# Side-chain changes in a nanobody against a SpoU-type methyltransferase

The target is a SpoU-type tRNA/rRNA methyltransferase domain-containing protein from Acanthopleuribacteraceae. The site combines helix residues with neighbouring loops and strands, and the binder is a 118-residue nanobody.

Target sequence: MNEPAFRFKLIVFNIEKENNVGMLSRSAYAFGCDELLIVGRQRVKSTGAQGTFQFLSWRHFYTLADAVAYCRQQAFQVWGVEIGGACITQTTFDRDIAFVLGNEGRGLADAAPFCDHLISIPQWGGVPSLNVAVAGGIVMFQFQRAQGLPPAARSGERYVDDNFPESMT

Starting nanobody: QVQLQESGGGLVQAGGSLRLSCAGSGRLSDFYALAWFRQAPGKEREFVSSIKNSDGNTVYRDSVKGRFTIARDNAANAVYLQMNSLKPEDTAVYYCAALDYETVKLYWGQGTQVTVSS

Here is the predicted structure of the unmutated complex.
């Protein structure tokens, strides 16, 4: 069994720092994200993340509504990552899911009603929230881990990926 | 333009129940989703629950799941939040909201105070 039974997409909503989008795209490619969906005004410069975006499927939307409709047309449920959602370590991932990540300071804020479900990453320390790129990485890892796949052939290896040369990061 | 008005807030002992109601000046069934948010003093406004008009799908904040129930009544043009087993940490101003799909905009009520004494 070399592929997960279910796919995931990542919706990046209302992200203020371009650096976080770059970090998310690298992690998304590493974890086998089906598609990265960037929502907001058209300010995403492909040149800064061009090397990553040559290998990772991605798409831009001006509104969350359009990104959500796109995902649902492809039979993906839309799950928000937000403080107060169901704990990810106790969640069953038994469908194609598009995860919505929001602004670091405001989370999903007013966008929560778009989501079909909410999940959260448990925190045992004292900070109010995780960096959005870190939160995305944790969610993507947990999704794939829950698929029950054997470790990937590249786990622990440092060979250059034919599709994602390290020099382009 | 829709105007939303909440009612049903008040003071209640821990373990008690309240039912919040939200009425709209226009048809609430025309919106993508209806929602409840809350804001405690010194905290940011947070999502509580929503119901999608097209299929009735409901979403809850985990801390209220099993205790709170969102429901709509299209004939009464209202959305409700039944709150059971109330805890002091549920103390907040509760806001009704309606989400417009096309504009990605929430229309907000004025809020109703819920106070849960220990």
């Amino acid at each position: 069994m070399n592929e997960p039974a279910f796919r995931f997409k990542l919706i990046v909503f209302n992200i203020e720092k371009e650096n976080n989008v770059g970090m998310l795209s690298r992690s998304a490619y590493a974890f086998g994200c089906d598609e990265l969906l960037i929502v907001g005004r058209q300010r995403v410069k492909s040149t800064g993340a061009q090397g990553t975006f040559q290998f990772l499927s991605w798409r831009h939307f001006y509104t969350l509504a359009d990104a959500v409709a796109y995902c649902r047309q492809q039979a993906f449920q839309v799950w928000g990552v937000e403080i107060g959602g169901a704990c990810i370590t106790q969640t069953t991932f038994d469908r194609d899911i598009a995860f919505v990540l929001g602004n670091e300071g405001r989370g999903l804020a007013d966008a929560a009603p778009f989501c079909d479900h909410l999940i959260s990453i448990p925190q045992w320390g004292g900070v109010p929230s995780l960096n959005v790129a870190v939160a995305g990485g944790i969610v993507m890892f947990q999704f794939q881990r829950a698929q029950g796949l054997p470790p990937a052939a590249r786990s622990g290896e440092r060979y250059v990926d034919d599709n994602f040369p390290e020099s382009m990061t | 333009q829709v105007q939303l008005q909440e009612s049903g807030g008040g003071l209640v002992q821990a373990g008690g129940s309240l039912r919040l109601s939200c009425a709209g000046s226009g048809r609430l069934s025309d919106f993508y989703a209806l929602a409840w948010f809350r804001q405690a003093p010194g905290k940011e406004r947070e999502f509580v629950s929503s119901i999608k008009n097209s299929d009735g799908n409901t979403v809850y904040r985990d801390s209220v799941k099993g205790r709170f129930t969102i429901a709509r009544d299209n004939a009464a043009n209202a959305v409700y939040l039944q709150m059971n087993s109330l805890k002091p940490e549920d103390t907040a101003v509760y806001y009704c909201a309606a989400l417009d799909y096309e504009t990605v905009k929430l229309y907000w009520g004025q809020g109703t105070q819920v106070t849960v004494s220990s």

All structures and binding effects here are computed rather than measured, so they may be mistaken. Numbering runs sequentially along each chain, without an antibody scheme.

At the start, binder A33, A35, F37, F47, S50 and L99 gather around target P113, while binder Y32, L99, Y101 and V104 meet target F114. Charged target residues R72, D110 and D116 border this patch. Each candidate is built on the best design so far, which I call the template. Changes are always in the binder, and target residues are labelled as such.

## 1. Y32->R + A33->V + L99->V + Y101->F

Computed against the template, this set is strongly negative for binding. All four original residues touch target P113 or F114. Y32 also hydrogen-bonds to target R72, and Y101 to the backbone of target A65.

The candidate has no reliable bound structure, so its new contacts are unknown. An arginine facing target R72 could be repelled, but no single change can be blamed.

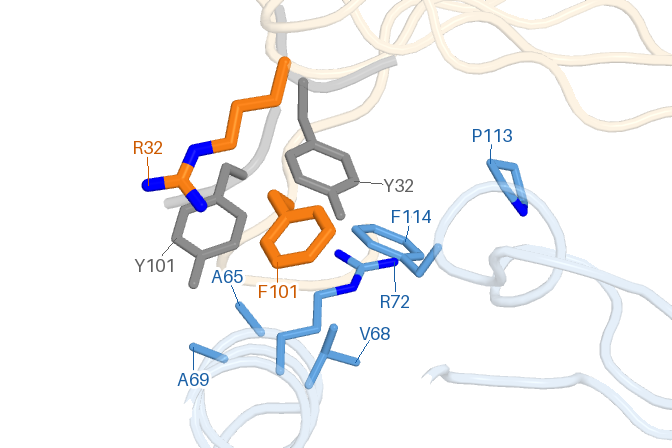
Y101->F and Y32->R near target A65, R72 and F114, with old side chains gray, new ones orange and target residues blue. These views use one predicted model apiece and draw its polar contacts as dashes; the text goes by what most predictions agree on, which may be fewer bonds.

## 2. L99->Y

With L99->Y, predicted affinity falls sharply. This CDR3 leucine rests against both target P113 and F114, a good match between nonpolar surfaces. The tyrosine version cannot be placed with confidence. My inference is that its longer, rigid ring and polar hydroxyl fit poorly in the space leucine fills.

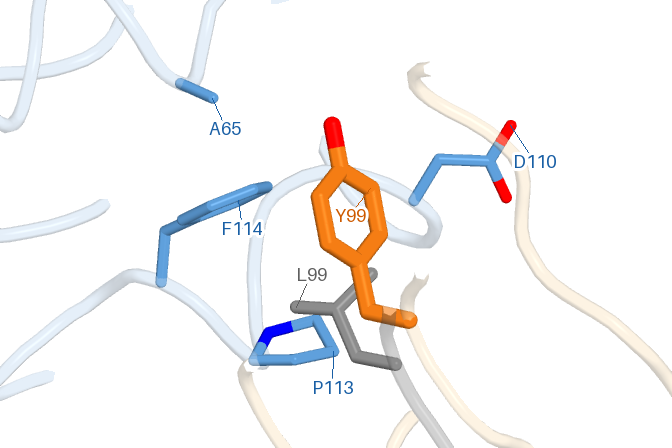
L99->Y beside target D110, P113 and F114.

## 3. A33->M

Compared with the template, the binder carrying A33->M shows a large loss of predicted affinity. A33, in CDR1, touches the ring of target P113. Contact through so short a residue implies a close approach, probably leaving little room for methionine, though there is no dependable structure to confirm a clash.

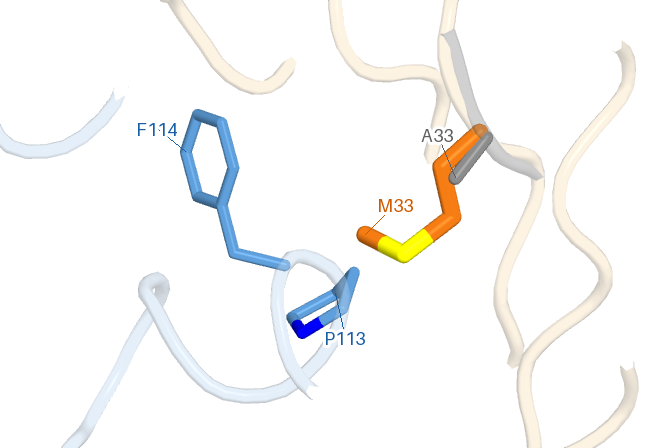
A33->M overlaid on the template's pose, with target P113 and F114.

## 4. V59->F

V59->F comes out strongly negative for computed binding relative to the template. The CDR2 valine lies against target D116, H117 and L118, where a loop runs into a strand. Phenylalanine keeps the hydrophobic character, yet no convincing complex emerges. Valine's compact, branched shape may be what suits this surface.

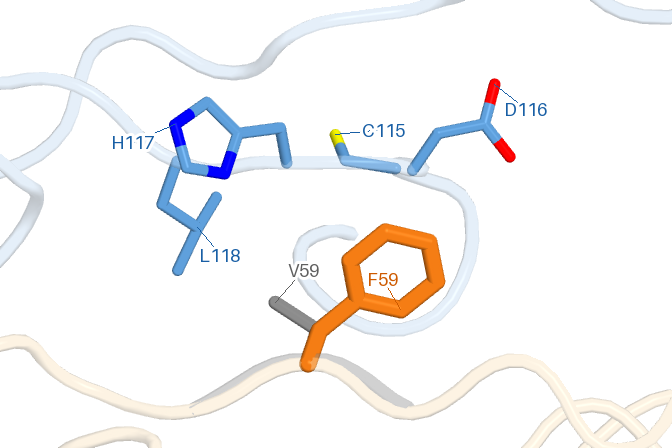
V59->F overlaid on the template's pose, with target D116, H117 and L118.

## 5. A33->G + N57->R + V59->Y + V104->H

With these changes, modelled affinity drops far below the template's. Beforehand, A33 meets target P113, N57 grazes target D116, V59 reaches target L118, and V104 contacts target T63 and F114.

Arginine could in principle pair with the aspartate, but the candidate's placement is too uncertain to tell. Disturbing three nonpolar contacts at once plausibly outweighs any such benefit.

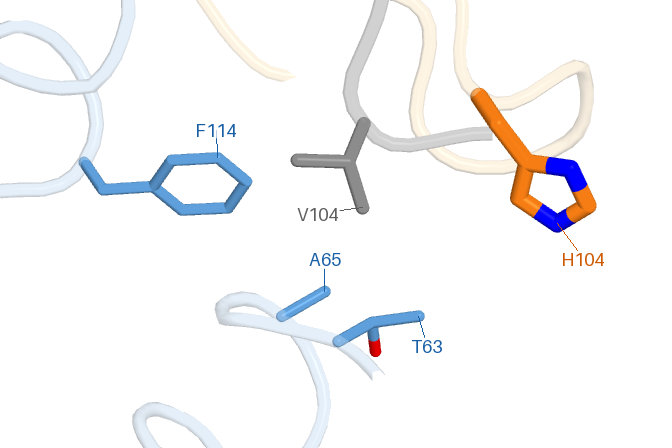
V104->H overlaid on the template's pose, with target T63, A65 and F114.

## 6. A35->I + N57->F + V59->L + L99->Y

Next to the template, this candidate shows a steep loss of expected affinity. It enlarges two residues touching target P113, A35 and L99, and two near target D116, N57 and V59. No trustworthy binding arrangement results. L99->Y is damaging alone and may be enough here, so we learn little about the others.

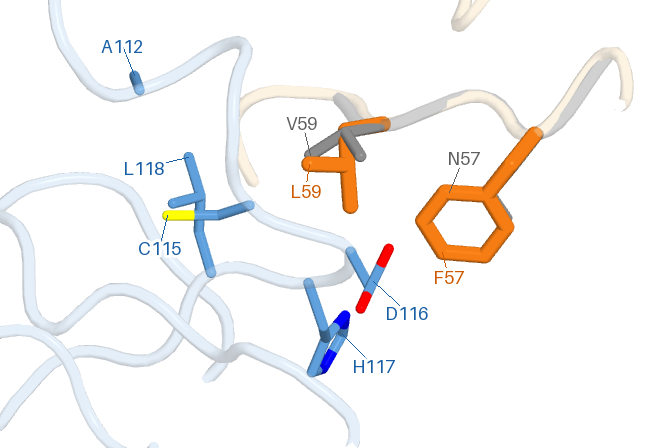
V59->L and N57->F overlaid on the template's pose, with target C115, D116 and L118.

## 7. Y32->L + K52->L + Y101->R + L106->N

The computed effect of this combination is strongly negative against the template. It removes both hydrogen-bonding tyrosines, the K52 salt bridge to target D116, and the leucine resting on target D110. Replacing K52 also takes a positive charge away from target R72, but any relief appears insufficient. Without a credible complex, the individual costs remain unclear.

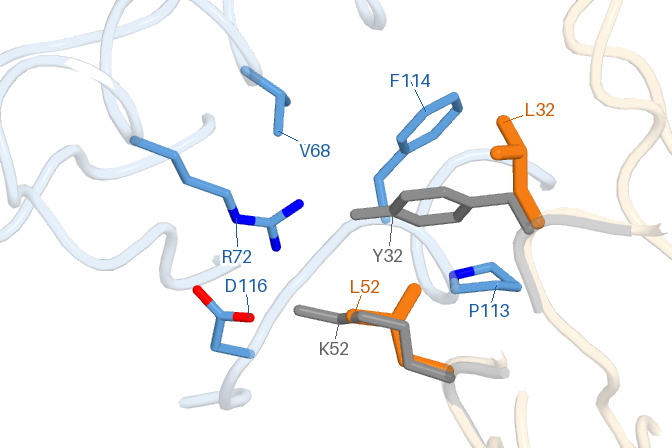
Y32->L and K52->L overlaid on the template's pose, with target R72, F114 and D116.

## 8. Y101->A

With Y101->A, predicted affinity rises, and this candidate becomes the template. The CDR3 tyrosine contacts target A65 and F114 and hydrogen-bonds to the former's backbone, whereas alanine only brushes both.

Lost contacts do not explain a gain. Perhaps accommodating the ring costs more than its interactions return. A hydrogen bond in a model does not prove that a residue helps.

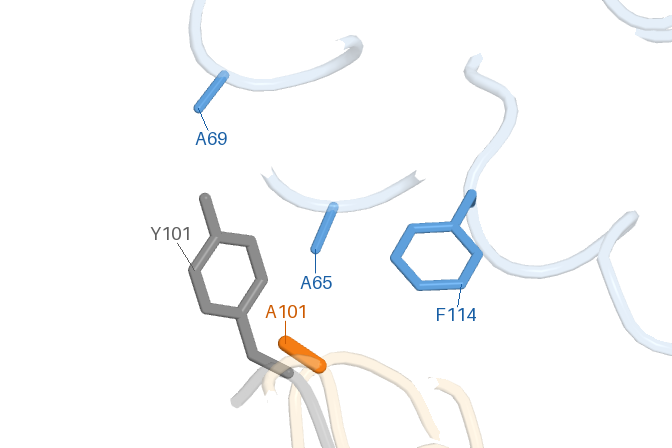
Y101->A beside target A65, A69 and F114.

## 9. A33->S + N57->A + L99->Y + L106->N

Compared with the new template, this binder suffers a large loss of predicted affinity. Serine brings a hydroxyl to a position facing target P113, alanine shortens a residue skimming target C115 and D116, and asparagine replaces the leucine against target D110. The new contacts are unresolved, and L99->Y again could account for the result.

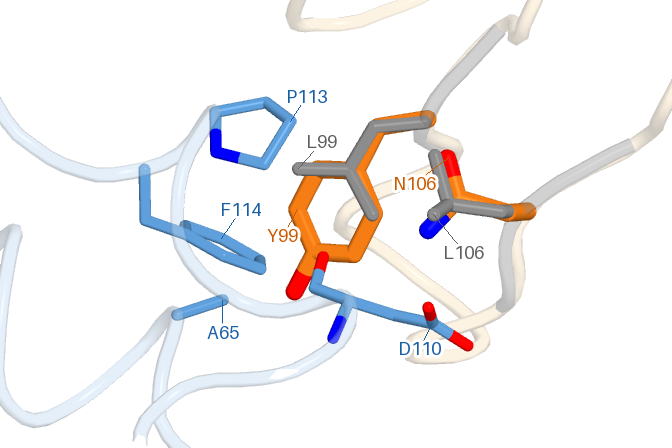
L99->Y and L106->N overlaid on the template's pose, with target D110, P113 and F114.

## 10. F31->Y

Computed against the template, F31->Y is essentially flat for binding and is not kept. Neither ring at this CDR1 position makes lasting contact with the target, so the added hydroxyl has no obvious partner. Elsewhere, V59 loses its contact with target H117, apparently at little cost.

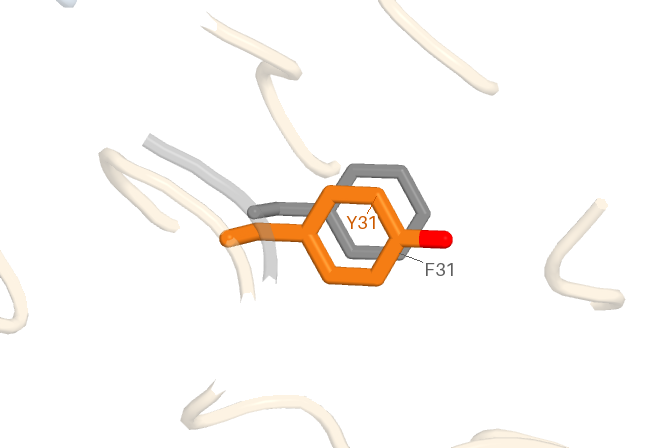
F31->Y, with no target residue close enough to draw.

## 11. Y32->S

With Y32->S, expected affinity falls steeply. This CDR1 tyrosine does two jobs, leaning on target F114 and hydrogen-bonding to target R72. Serine retains a hydroxyl but probably lacks the reach for either job, and the binder finds no well-defined position on the target.

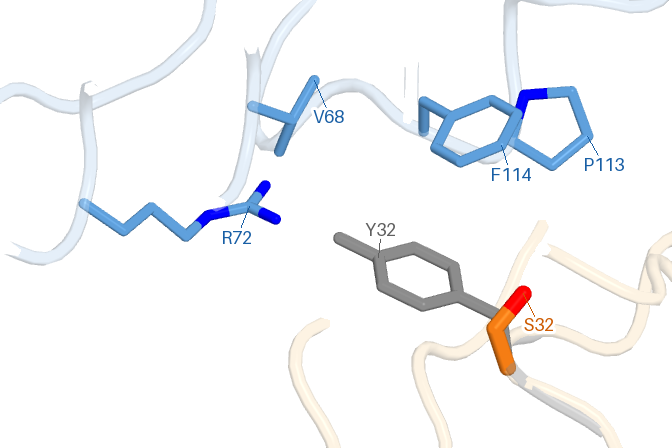
Y32->S overlaid on the template's pose, with target R72 and F114.

## 12. Y32->H + A33->P + S50->Q + N57->W

Relative to the template, this candidate shows a major loss of modelled affinity. Y32 normally meets target F114, A33 and S50 touch target P113, and N57 sits by target C115 and D116. Proline may distort CDR1, while glutamine and tryptophan may crowd the interface. These remain guesses, since the bound geometry is uncertain.

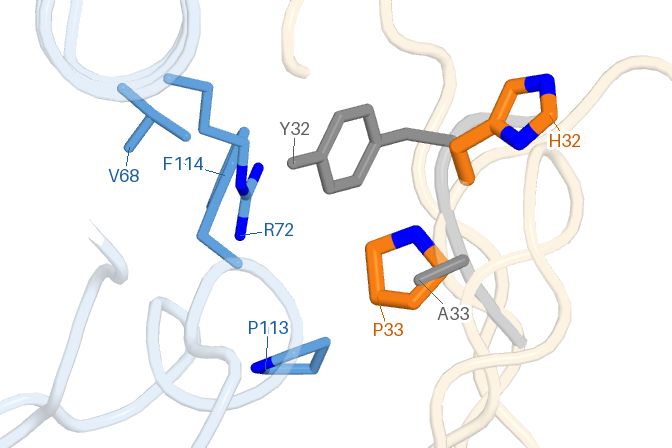
Y32->H and A33->P overlaid on the template's pose, with target R72, P113 and F114.

## 13. A101->S

A101->S is about neutral for computed binding, so the template keeps alanine. Alanine lightly touches target A65 and F114, and serine grazes only the former. Neither small residue seems to contribute much directly.

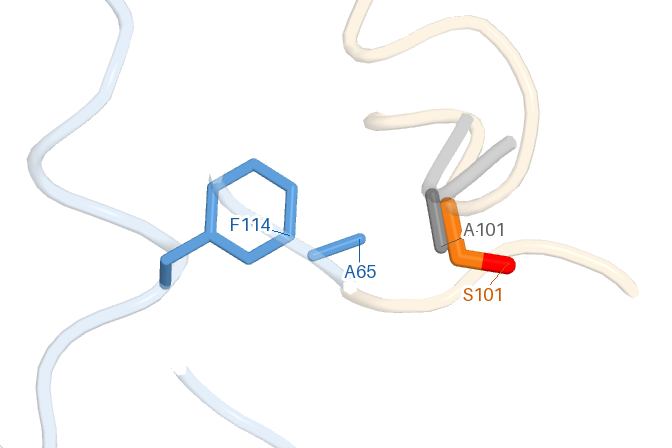
A101->S beside target A65 and F114.

## 14. A33->G

With A33->G, predicted affinity drops heavily. Glycine removes the methyl group facing target P113 and makes the backbone more flexible. Either effect could explain why no reliable complex appears. Together with the methionine result, this suggests a narrow size preference at position 33.

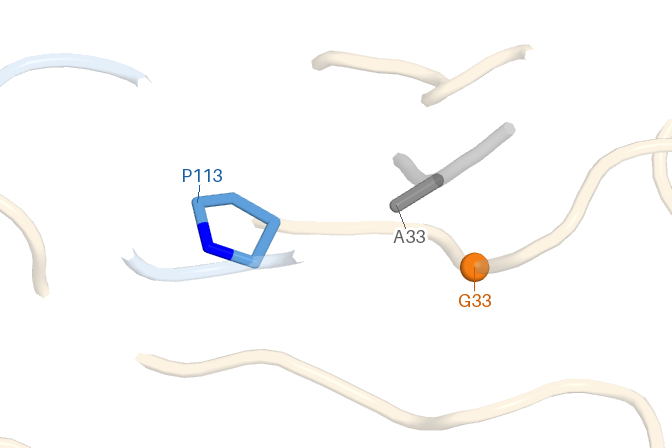
A33->G beside target P113.

## 15. K52->S + N53->W + A101->R + L106->Y

Compared with the template, the binder carrying these changes gains predicted affinity, and all four are carried forward.

In CDR3, Y106 preserves leucine's contact with target D110 and adds a hydrogen bond to the backbone of target A109. R101 settles against target A65, which alanine only brushes. In CDR2, S52 has no persistent contact, giving up the salt bridge to target D116 but also removing a like charge near target R72. Position 53 makes no steady contact as either asparagine or tryptophan.

The surrounding interface shifts too. F37 moves from target P113 to target A109, N57 hydrogen-bonds to the backbone of target C115, and V104 reaches target F13. A35 loses target P113, and Y32 loses its hydrogen bond to target R72.

The new backbone bonds and reduced repulsion are plausible contributors, but no change is tested alone. R101 also appears in candidate 7, with different partners and the opposite outcome.

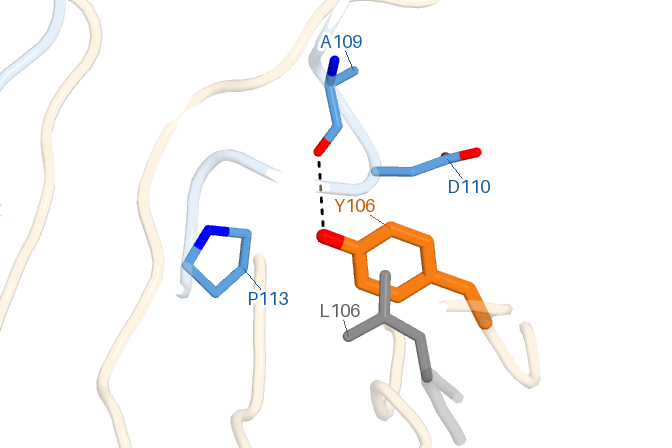
L106->Y beside target A109, D110 and P113.

## 16. T58->F + V59->S + L99->M + Y106->E

Computed against the updated template, this set is strongly negative for binding. T58 only skims target D116, but V59 covers target L118 and L99 meets target P113 and F114. Glutamate at 106 removes the hydroxyl bonded to target A109 and could repel target D110. The candidate cannot be positioned reliably, so these possible costs stay entangled.

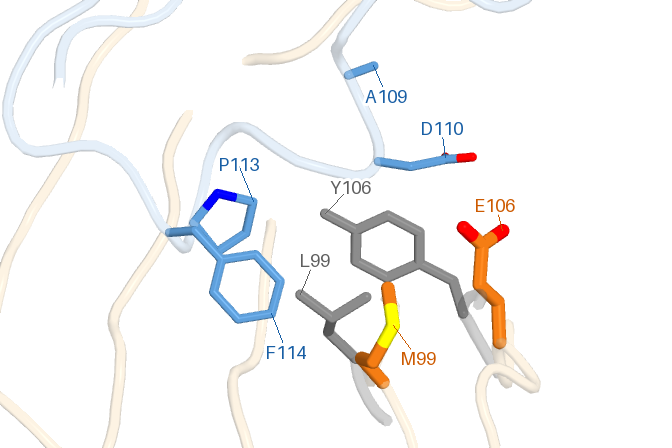
L99->M and Y106->E overlaid on the template's pose, with target A109, D110, P113 and F114.

## What this target wants

The best design is candidate 15, which differs from the start by K52->S + N53->W + Y101->R + L106->Y. Its predicted binding is far better than the starting nanobody's, with moderate confidence in the modelled interface.

Final sequence: QVQLQESGGGLVQAGGSLRLSCAGSGRLSDFYALAWFRQAPGKEREFVSSISWSDGNTVYRDSVKGRFTIARDNAANAVYLQMNSLKPEDTAVYYCAALDRETVKYYWGQGTQVTVSS

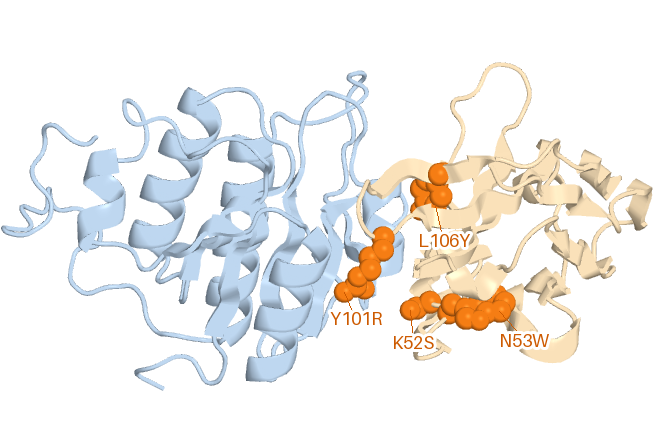
The final complex, with the target pale blue, the binder pale orange and side chains that differ from the start as orange spheres.

The predictions favor a close, largely nonpolar fit around target P113 and F114: alanine at binder position 33, leucine at 99 and tyrosine at 32. That tyrosine's ring may matter more than its hydrogen bond, which the best design lacks. Compact V59 suits target L118. S50, V104 and framework residues F37, F47, R61 and D62 extend the interface, though none is probed alone.

Around that core, the predictions tolerate more variety. Position 101 does not need its original ring, and the favored combination includes a small, neutral residue at 52 and a tyrosine at 106 that bonds to the target backbone. They argue against enlarging or trimming A33, shrinking Y32, or putting aromatic rings at 59 or 99, and more tentatively against an acidic residue facing target D110.